# Mutating an antibody Fv against a small CPxCG-related zinc finger protein

The surface this antibody covered ran from the target's N-terminal tail, across a proline-rich turn leading into an acidic helix, to a pair of strands. The target was a small CPxCG-related zinc finger protein from Rhodanobacteraceae. All structures and binding outcomes here were computed, and none was measured.

Target: MATDYAPLPDGPVLCDSCSKAGKQVEMQPQDMLPPDALEWAKREDAELQSYRCPACETVNVFRVD

Starting Fv: VH: QVQLVQSGAEVKKPGSSVKVSCKASGGPFELIIISWVRQAPGQGLEWMGWILIQVSITNYAQKFQGRVIITADESSNTAYMELNSLKSEDTAVYYCAKKSLKYFSPSTYSFKTDPIIWGQGTMVTVSS VL: DIVLTQTPLSLPVSLGDQASISCRSSQSLVDSNGFTYLHWYLQKPGQSPKLLIYKVSNRASGVPDRFSGSGSGTDFTLKISRVEAEDLGVYFCSQESGWGVLTFGAGTKLELK

H: and L: mark the binder's heavy and light chains, and unprefixed residues are the target's. Numbering is sequential along each chain. Each step was compared with the parent sequence, the best design up to that point.

## Step 1: H:tryptophan 50 to isoleucine

H:Trp50, in CDR-H2, rested on Pro35. With isoleucine there, the complex was predicted to weaken. No reliable pose emerged, but a small branched side chain probably could not replace a broad ring against proline.

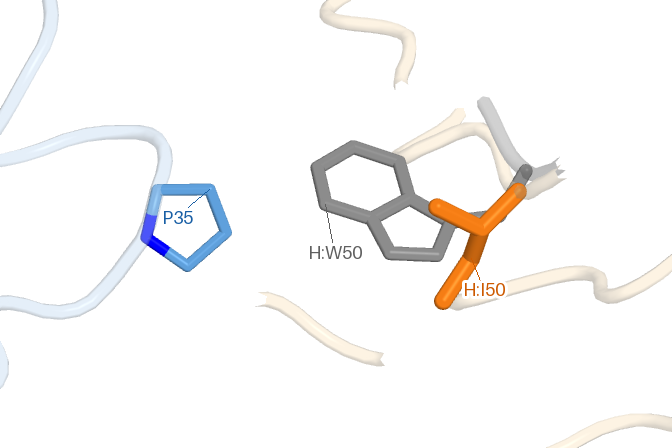
H:tryptophan 50 to isoleucine overlaid on the parent pose near Pro35, with the old side chain gray, the new one orange and target residues blue. In every panel, a dashed line is a polar contact in that particular model; only those that persist from model to model count as bonds in the text.

## Step 2: H:leucine 52 to aspartate

H:Leu52, in the same loop, lay against Pro35 and Asp36. The variant was modelled to associate less readily than the parent. Its placement was uncertain, though a carboxylate beside Asp36 would plausibly trade packing for repulsion.

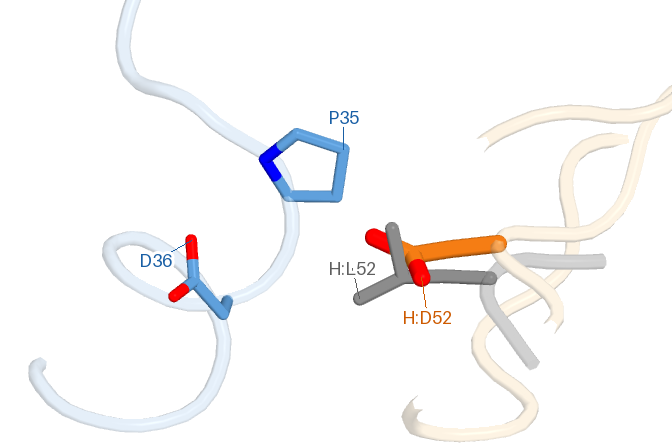
H:leucine 52 to aspartate, with Pro35 and Asp36.

## Step 3: H:phenylalanine 111 to leucine and L:lysine 55 to asparagine

H:Phe111, in CDR-H3, contacted Pro34 and Val59 and paired with the Val59 backbone, while L:Lys55, in CDR-L2, formed a salt bridge with Glu57. Together the changes decreased predicted affinity. The pose was unresolved, and losing either the ring or the charge could have been responsible.

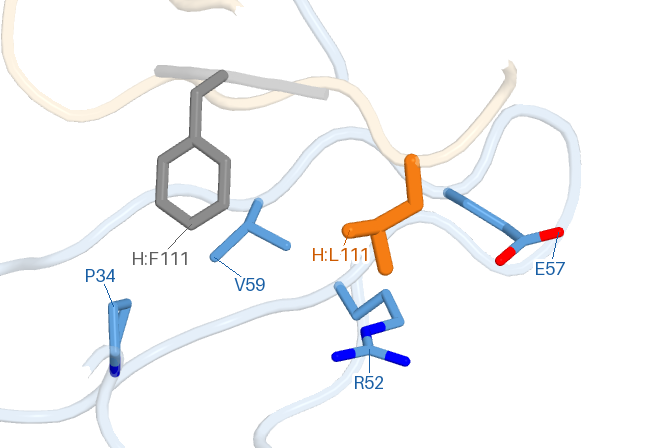
H:phenylalanine 111 to leucine overlaid on the parent pose, with Pro34, Arg52, Glu57 and Val59.

## Step 4: H:serine 105 to leucine

H:Ser105, in CDR-H3, only grazed Met1. Leucine lowered the computed affinity. No dependable pose resulted, and so faint an original contact did not explain the loss.

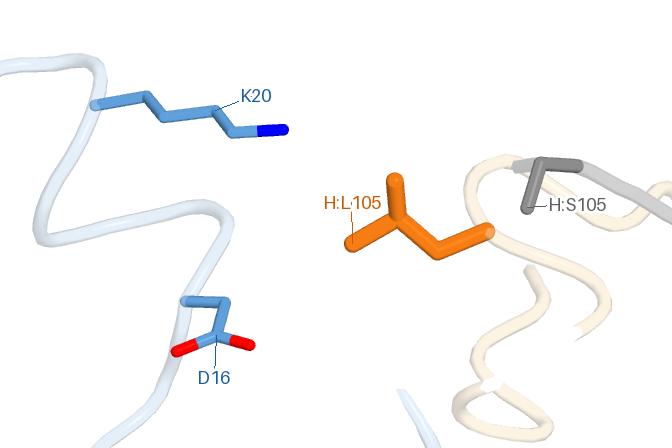
H:serine 105 to leucine overlaid on the parent pose, with Asp16 and Lys20.

## Step 5: L:phenylalanine 35 to arginine

L:Phe35, in CDR-L1, leaned on Arg52, Pro54 and Glu57. Owing to this mutation, the modelled complex weakened. The variant could not be placed with confidence; repulsion from Arg52 and lost aromatic packing may have outweighed any attraction to Glu57.

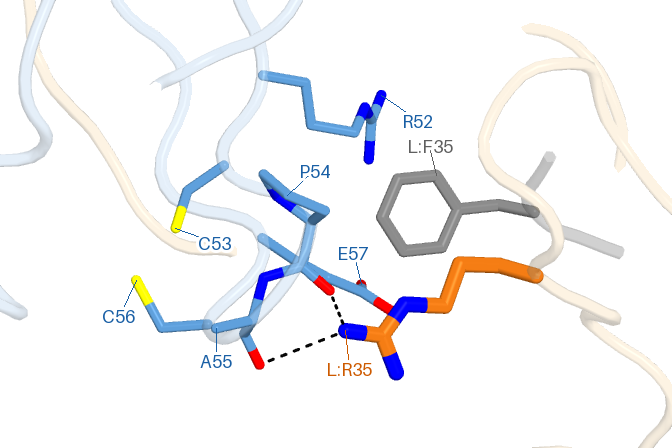
L:phenylalanine 35 to arginine, beside the stretch from Arg52 to Glu57.

## Step 6: H:leucine 101 to methionine

H:Leu101, in CDR-H3, just brushed Pro34 and Asp36. The variant was expected to associate about as readily as the parent, which was retained. Methionine made the same marginal contacts, suggesting that the two aliphatic side chains were interchangeable here.

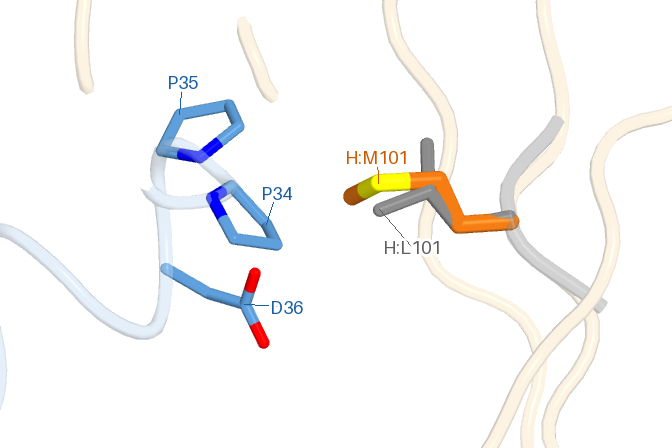
H:leucine 101 to methionine, with Pro34, Pro35 and Asp36.

## Step 7: H:tyrosine 109 to phenylalanine

H:Tyr109, in CDR-H3, lay along Ala2, Asp4, Tyr5 and Ala6, and hydrogen-bonded to the backbones of Asp4 and Val61. The change reduced predicted affinity. There was no trustworthy pose, but only the hydroxyl had been removed, which pointed to a role for its hydrogen bonding.

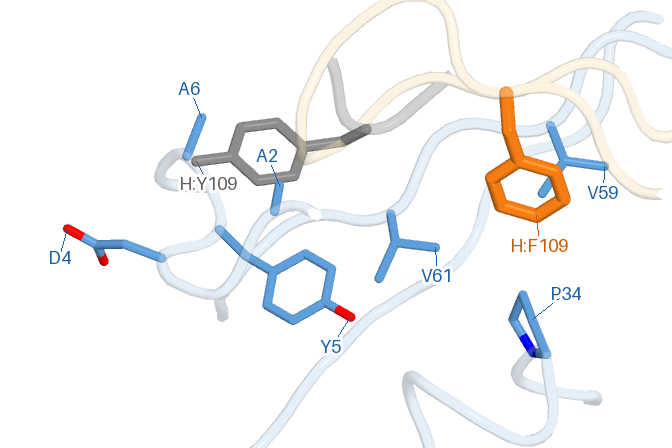
H:tyrosine 109 to phenylalanine overlaid on the parent pose, with Asp4, Tyr5, Ala6 and Val61.

## Step 8: L:asparagine 33 to histidine

L:Asn33, in CDR-L1, touched Gln30 and hydrogen-bonded to the Pro29 backbone. Histidine left computed affinity essentially unchanged and was not adopted. It preserved both interactions and reached Gln28, apparently serving as an equivalent polar partner. Elsewhere H:Tyr109 let go of Asp4, so that particular bond seemed dispensable.

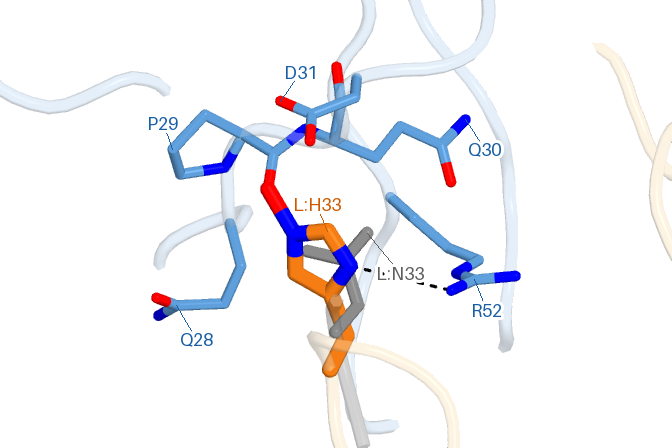
L:asparagine 33 to histidine, with Gln28, Pro29 and Gln30.

## Step 9: H:phenylalanine 104 to arginine and H:serine 105 to alanine

In CDR-H3, H:Phe104 sat against Ser17 and Thr58, and H:Ser105 skimmed Met1. With both replaced, the complex was predicted to weaken. No clear pose was found. Lost ring packing was a plausible cause, but the two effects could not be separated.

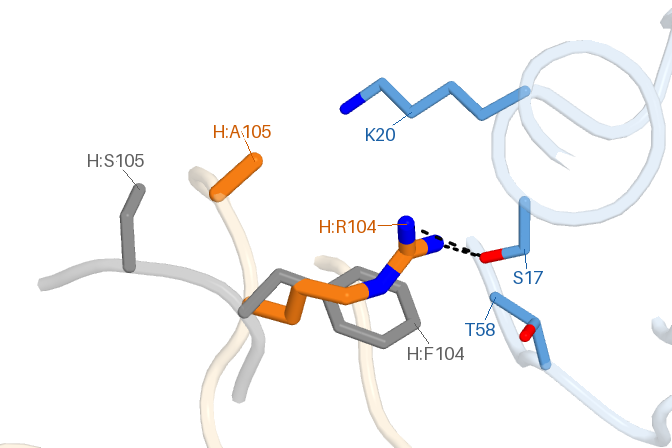
H:phenylalanine 104 to arginine and H:serine 105 to alanine, with Ser17, Lys20 and Thr58.

## Step 10: H:tyrosine 103 to arginine

H:Tyr103, in CDR-H3, contacted Met1 and hydrogen-bonded to Asp36. The variant was modelled to associate more readily and became the parent sequence. Arginine itself only grazed Thr3, but H:Tyr109 left Asp4 and Ala6 to pack against Pro34 and hydrogen-bond to Asp36. The gain may have come from that rearrangement, or from positive charge near an acidic surface.

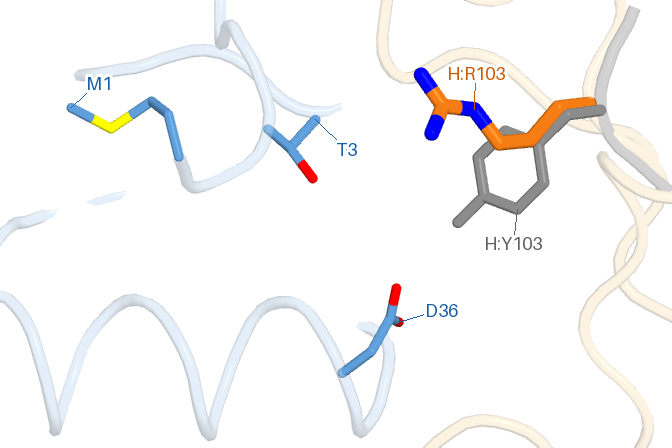
H:tyrosine 103 to arginine, with Met1, Thr3 and Asp36.

## Step 11: H:isoleucine 57 to threonine and H:leucine 101 to tyrosine

H:Ile57, in CDR-H2, rested against Glu39, while H:Leu101 had no persistent contact. The pair increased predicted affinity, and both were carried forward.

H:Thr57 hydrogen-bonded to Glu39. H:Tyr101 covered Pro34, Pro35 and Asp36, hydrogen-bonding to both the side chain and backbone of Asp36. The pose also shifted, bringing H:Arg103 onto Tyr5 and H:Ser107 to the backbones of Ala6 and Val61. Both new residues offered hydroxyls to an acidic helix, a likely advantage, though neither could be credited alone.

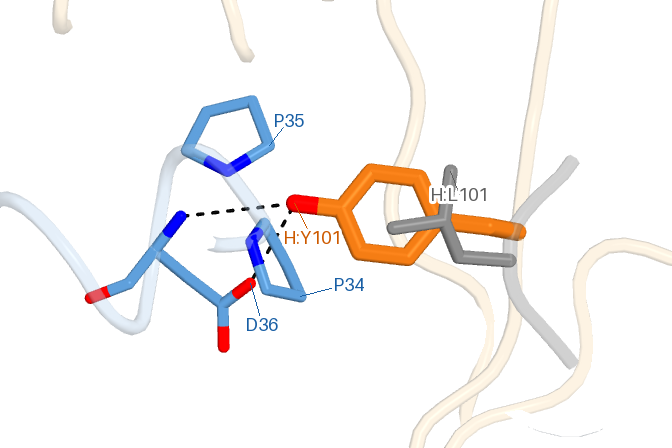
H:leucine 101 to tyrosine, with Pro34, Pro35 and Asp36.

## Step 12: L:tryptophan 99 to isoleucine

L:Trp99, in CDR-L3, spanned Met32 to Pro35 and hydrogen-bonded to the Leu33 backbone. Isoleucine kept the expected affinity about level, so the parent stood. It contacted only Met32 and Pro35, suggesting that modest hydrophobic packing sufficed there.

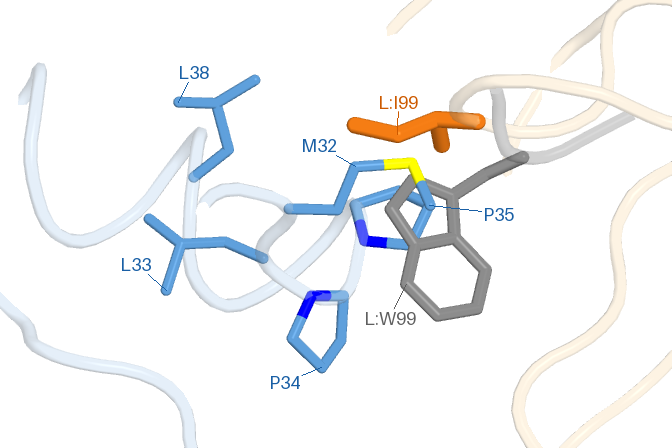
L:tryptophan 99 to isoleucine, with Met32, Leu33, Pro34 and Pro35.

## Step 13: L:tyrosine 37 to phenylalanine

L:Tyr37, in CDR-L1, hydrogen-bonded to Arg52. The modelled complex held about as well as before, and the mutation was not kept. Phenylalanine made no lasting contact, while H:Val55 reached Asp36 and H:Arg103 gained a hydrogen bond to Tyr5. Either the Arg52 bond mattered little or these gains offset it.

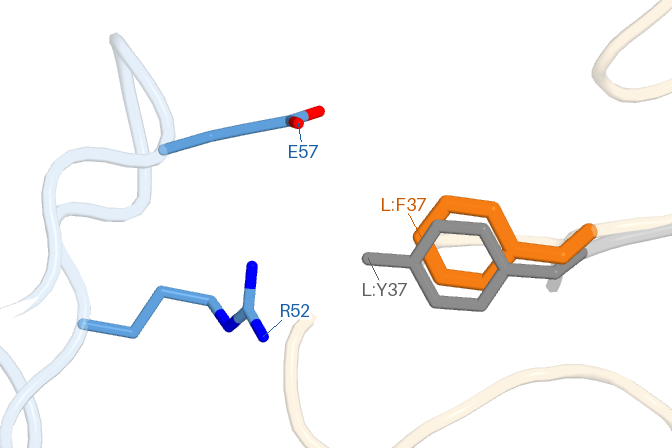
L:tyrosine 37 to phenylalanine, with Arg52 and Glu57.

## Step 14: L:serine 97 to leucine

L:Ser97, in CDR-L3, had no regular contact with the target. The variant was predicted to associate more readily and became the new parent. Leucine made no steady contact either, and H:Thr57 lost its hydrogen bond to Glu39, so the contacts did not explain the gain. Better packing within the Fv was one possibility.

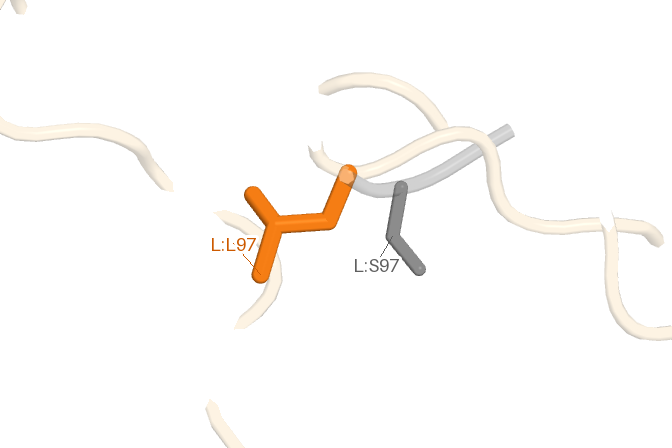
L:serine 97 to leucine, with no target residue close enough to draw.

## Step 15: H:tyrosine 109 to methionine

By now H:Tyr109 hydrogen-bonded to Tyr5 and Asp36, packed against them and against Pro34, Val59 and Val61, and paired with the Val59 backbone. The change sharply decreased computed affinity. Methionine kept only the Pro34 contact and backbone pairing, and H:Tyr101 lost its hydrogen bonds to Asp36. Together with step 7, this suggested that the hydroxyl-bearing ring helped organize the site.

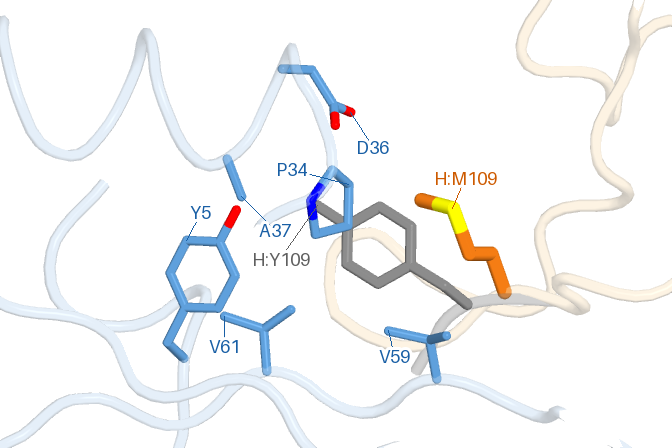
H:tyrosine 109 to methionine, with Tyr5, Pro34, Asp36, Val59 and Val61.

## Step 16: H:tyrosine 101 to serine

H:Tyr101 lay over Pro34 and Pro35 and hydrogen-bonded to Asp36. Serine greatly lowered predicted affinity. No convincing pose remained; presumably it was too short to cover the prolines or deliver its hydroxyl to Asp36.

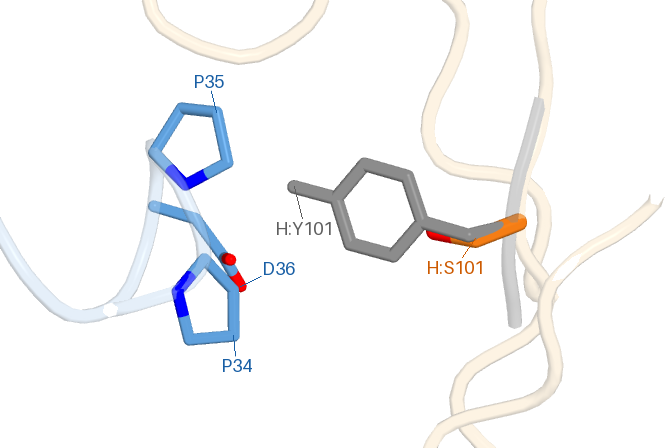
H:tyrosine 101 to serine, with Pro34, Pro35 and Asp36.

## Step 17: L:serine 32 to asparagine

L:Ser32, in CDR-L1, touched the target's Asp31. With asparagine, the complex was expected to weaken, and the parent was retained. The new side chain kept that contact and added a hydrogen bond to Asp31, so the contacts did not account for the loss.

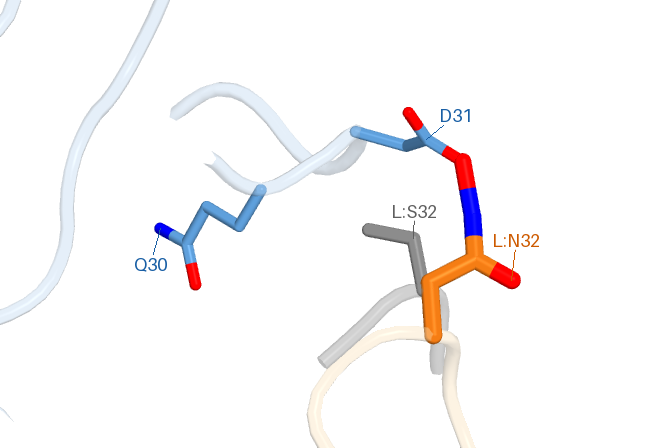
L:serine 32 to asparagine, with Gln30 and Asp31.

## The resulting design

The best design was the one from step 14, carrying H:Thr57, H:Tyr101, H:Arg103 and L:Leu97.

Final Fv: VH: QVQLVQSGAEVKKPGSSVKVSCKASGGPFELIIISWVRQAPGQGLEWMGWILIQVSTTNYAQKFQGRVIITADESSNTAYMELNSLKSEDTAVYYCAKKSYKRFSPSTYSFKTDPIIWGQGTMVTVSS VL: DIVLTQTPLSLPVSLGDQASISCRSSQSLVDSNGFTYLHWYLQKPGQSPKLLIYKVSNRASGVPDRFSGSGSGTDFTLKISRVEAEDLGVYFCSQELGWGVLTFGAGTKLELK

Its predicted binding was far better than at the start, with moderate confidence in the interface. In this model H:Arg103 formed a salt bridge with Asp36.

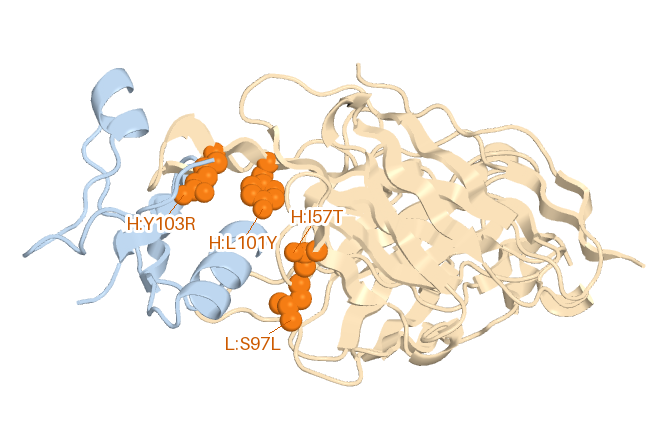
The whole final complex, with the target pale blue, the binder pale orange and side chains that differ from the start as orange spheres.

## What this target wanted from a binder

The predictions favored ring packing on Pro34 and Pro35 together with hydrogen bonds to Asp36. H:Tyr101 and H:Tyr109 carried that interaction, the latter also linking Tyr5 to the Val59–Val61 strand. Around them, the models preferred arginine at H:103, leucine at H:52 against Pro35, and phenylalanine at L:35 against Arg52. Tryptophan at H:50 was preferred when tested early on, and leucine at L:97 helped without direct contact. Threonine at H:57 was never assessed alone.

L:33, L:37 and L:99 tolerated the substitutions tried. The predictions argued against shrinking either central tyrosine, placing an acid beside Asp36 or a base beside Arg52, and enlarging the serines at H:105 and L:32.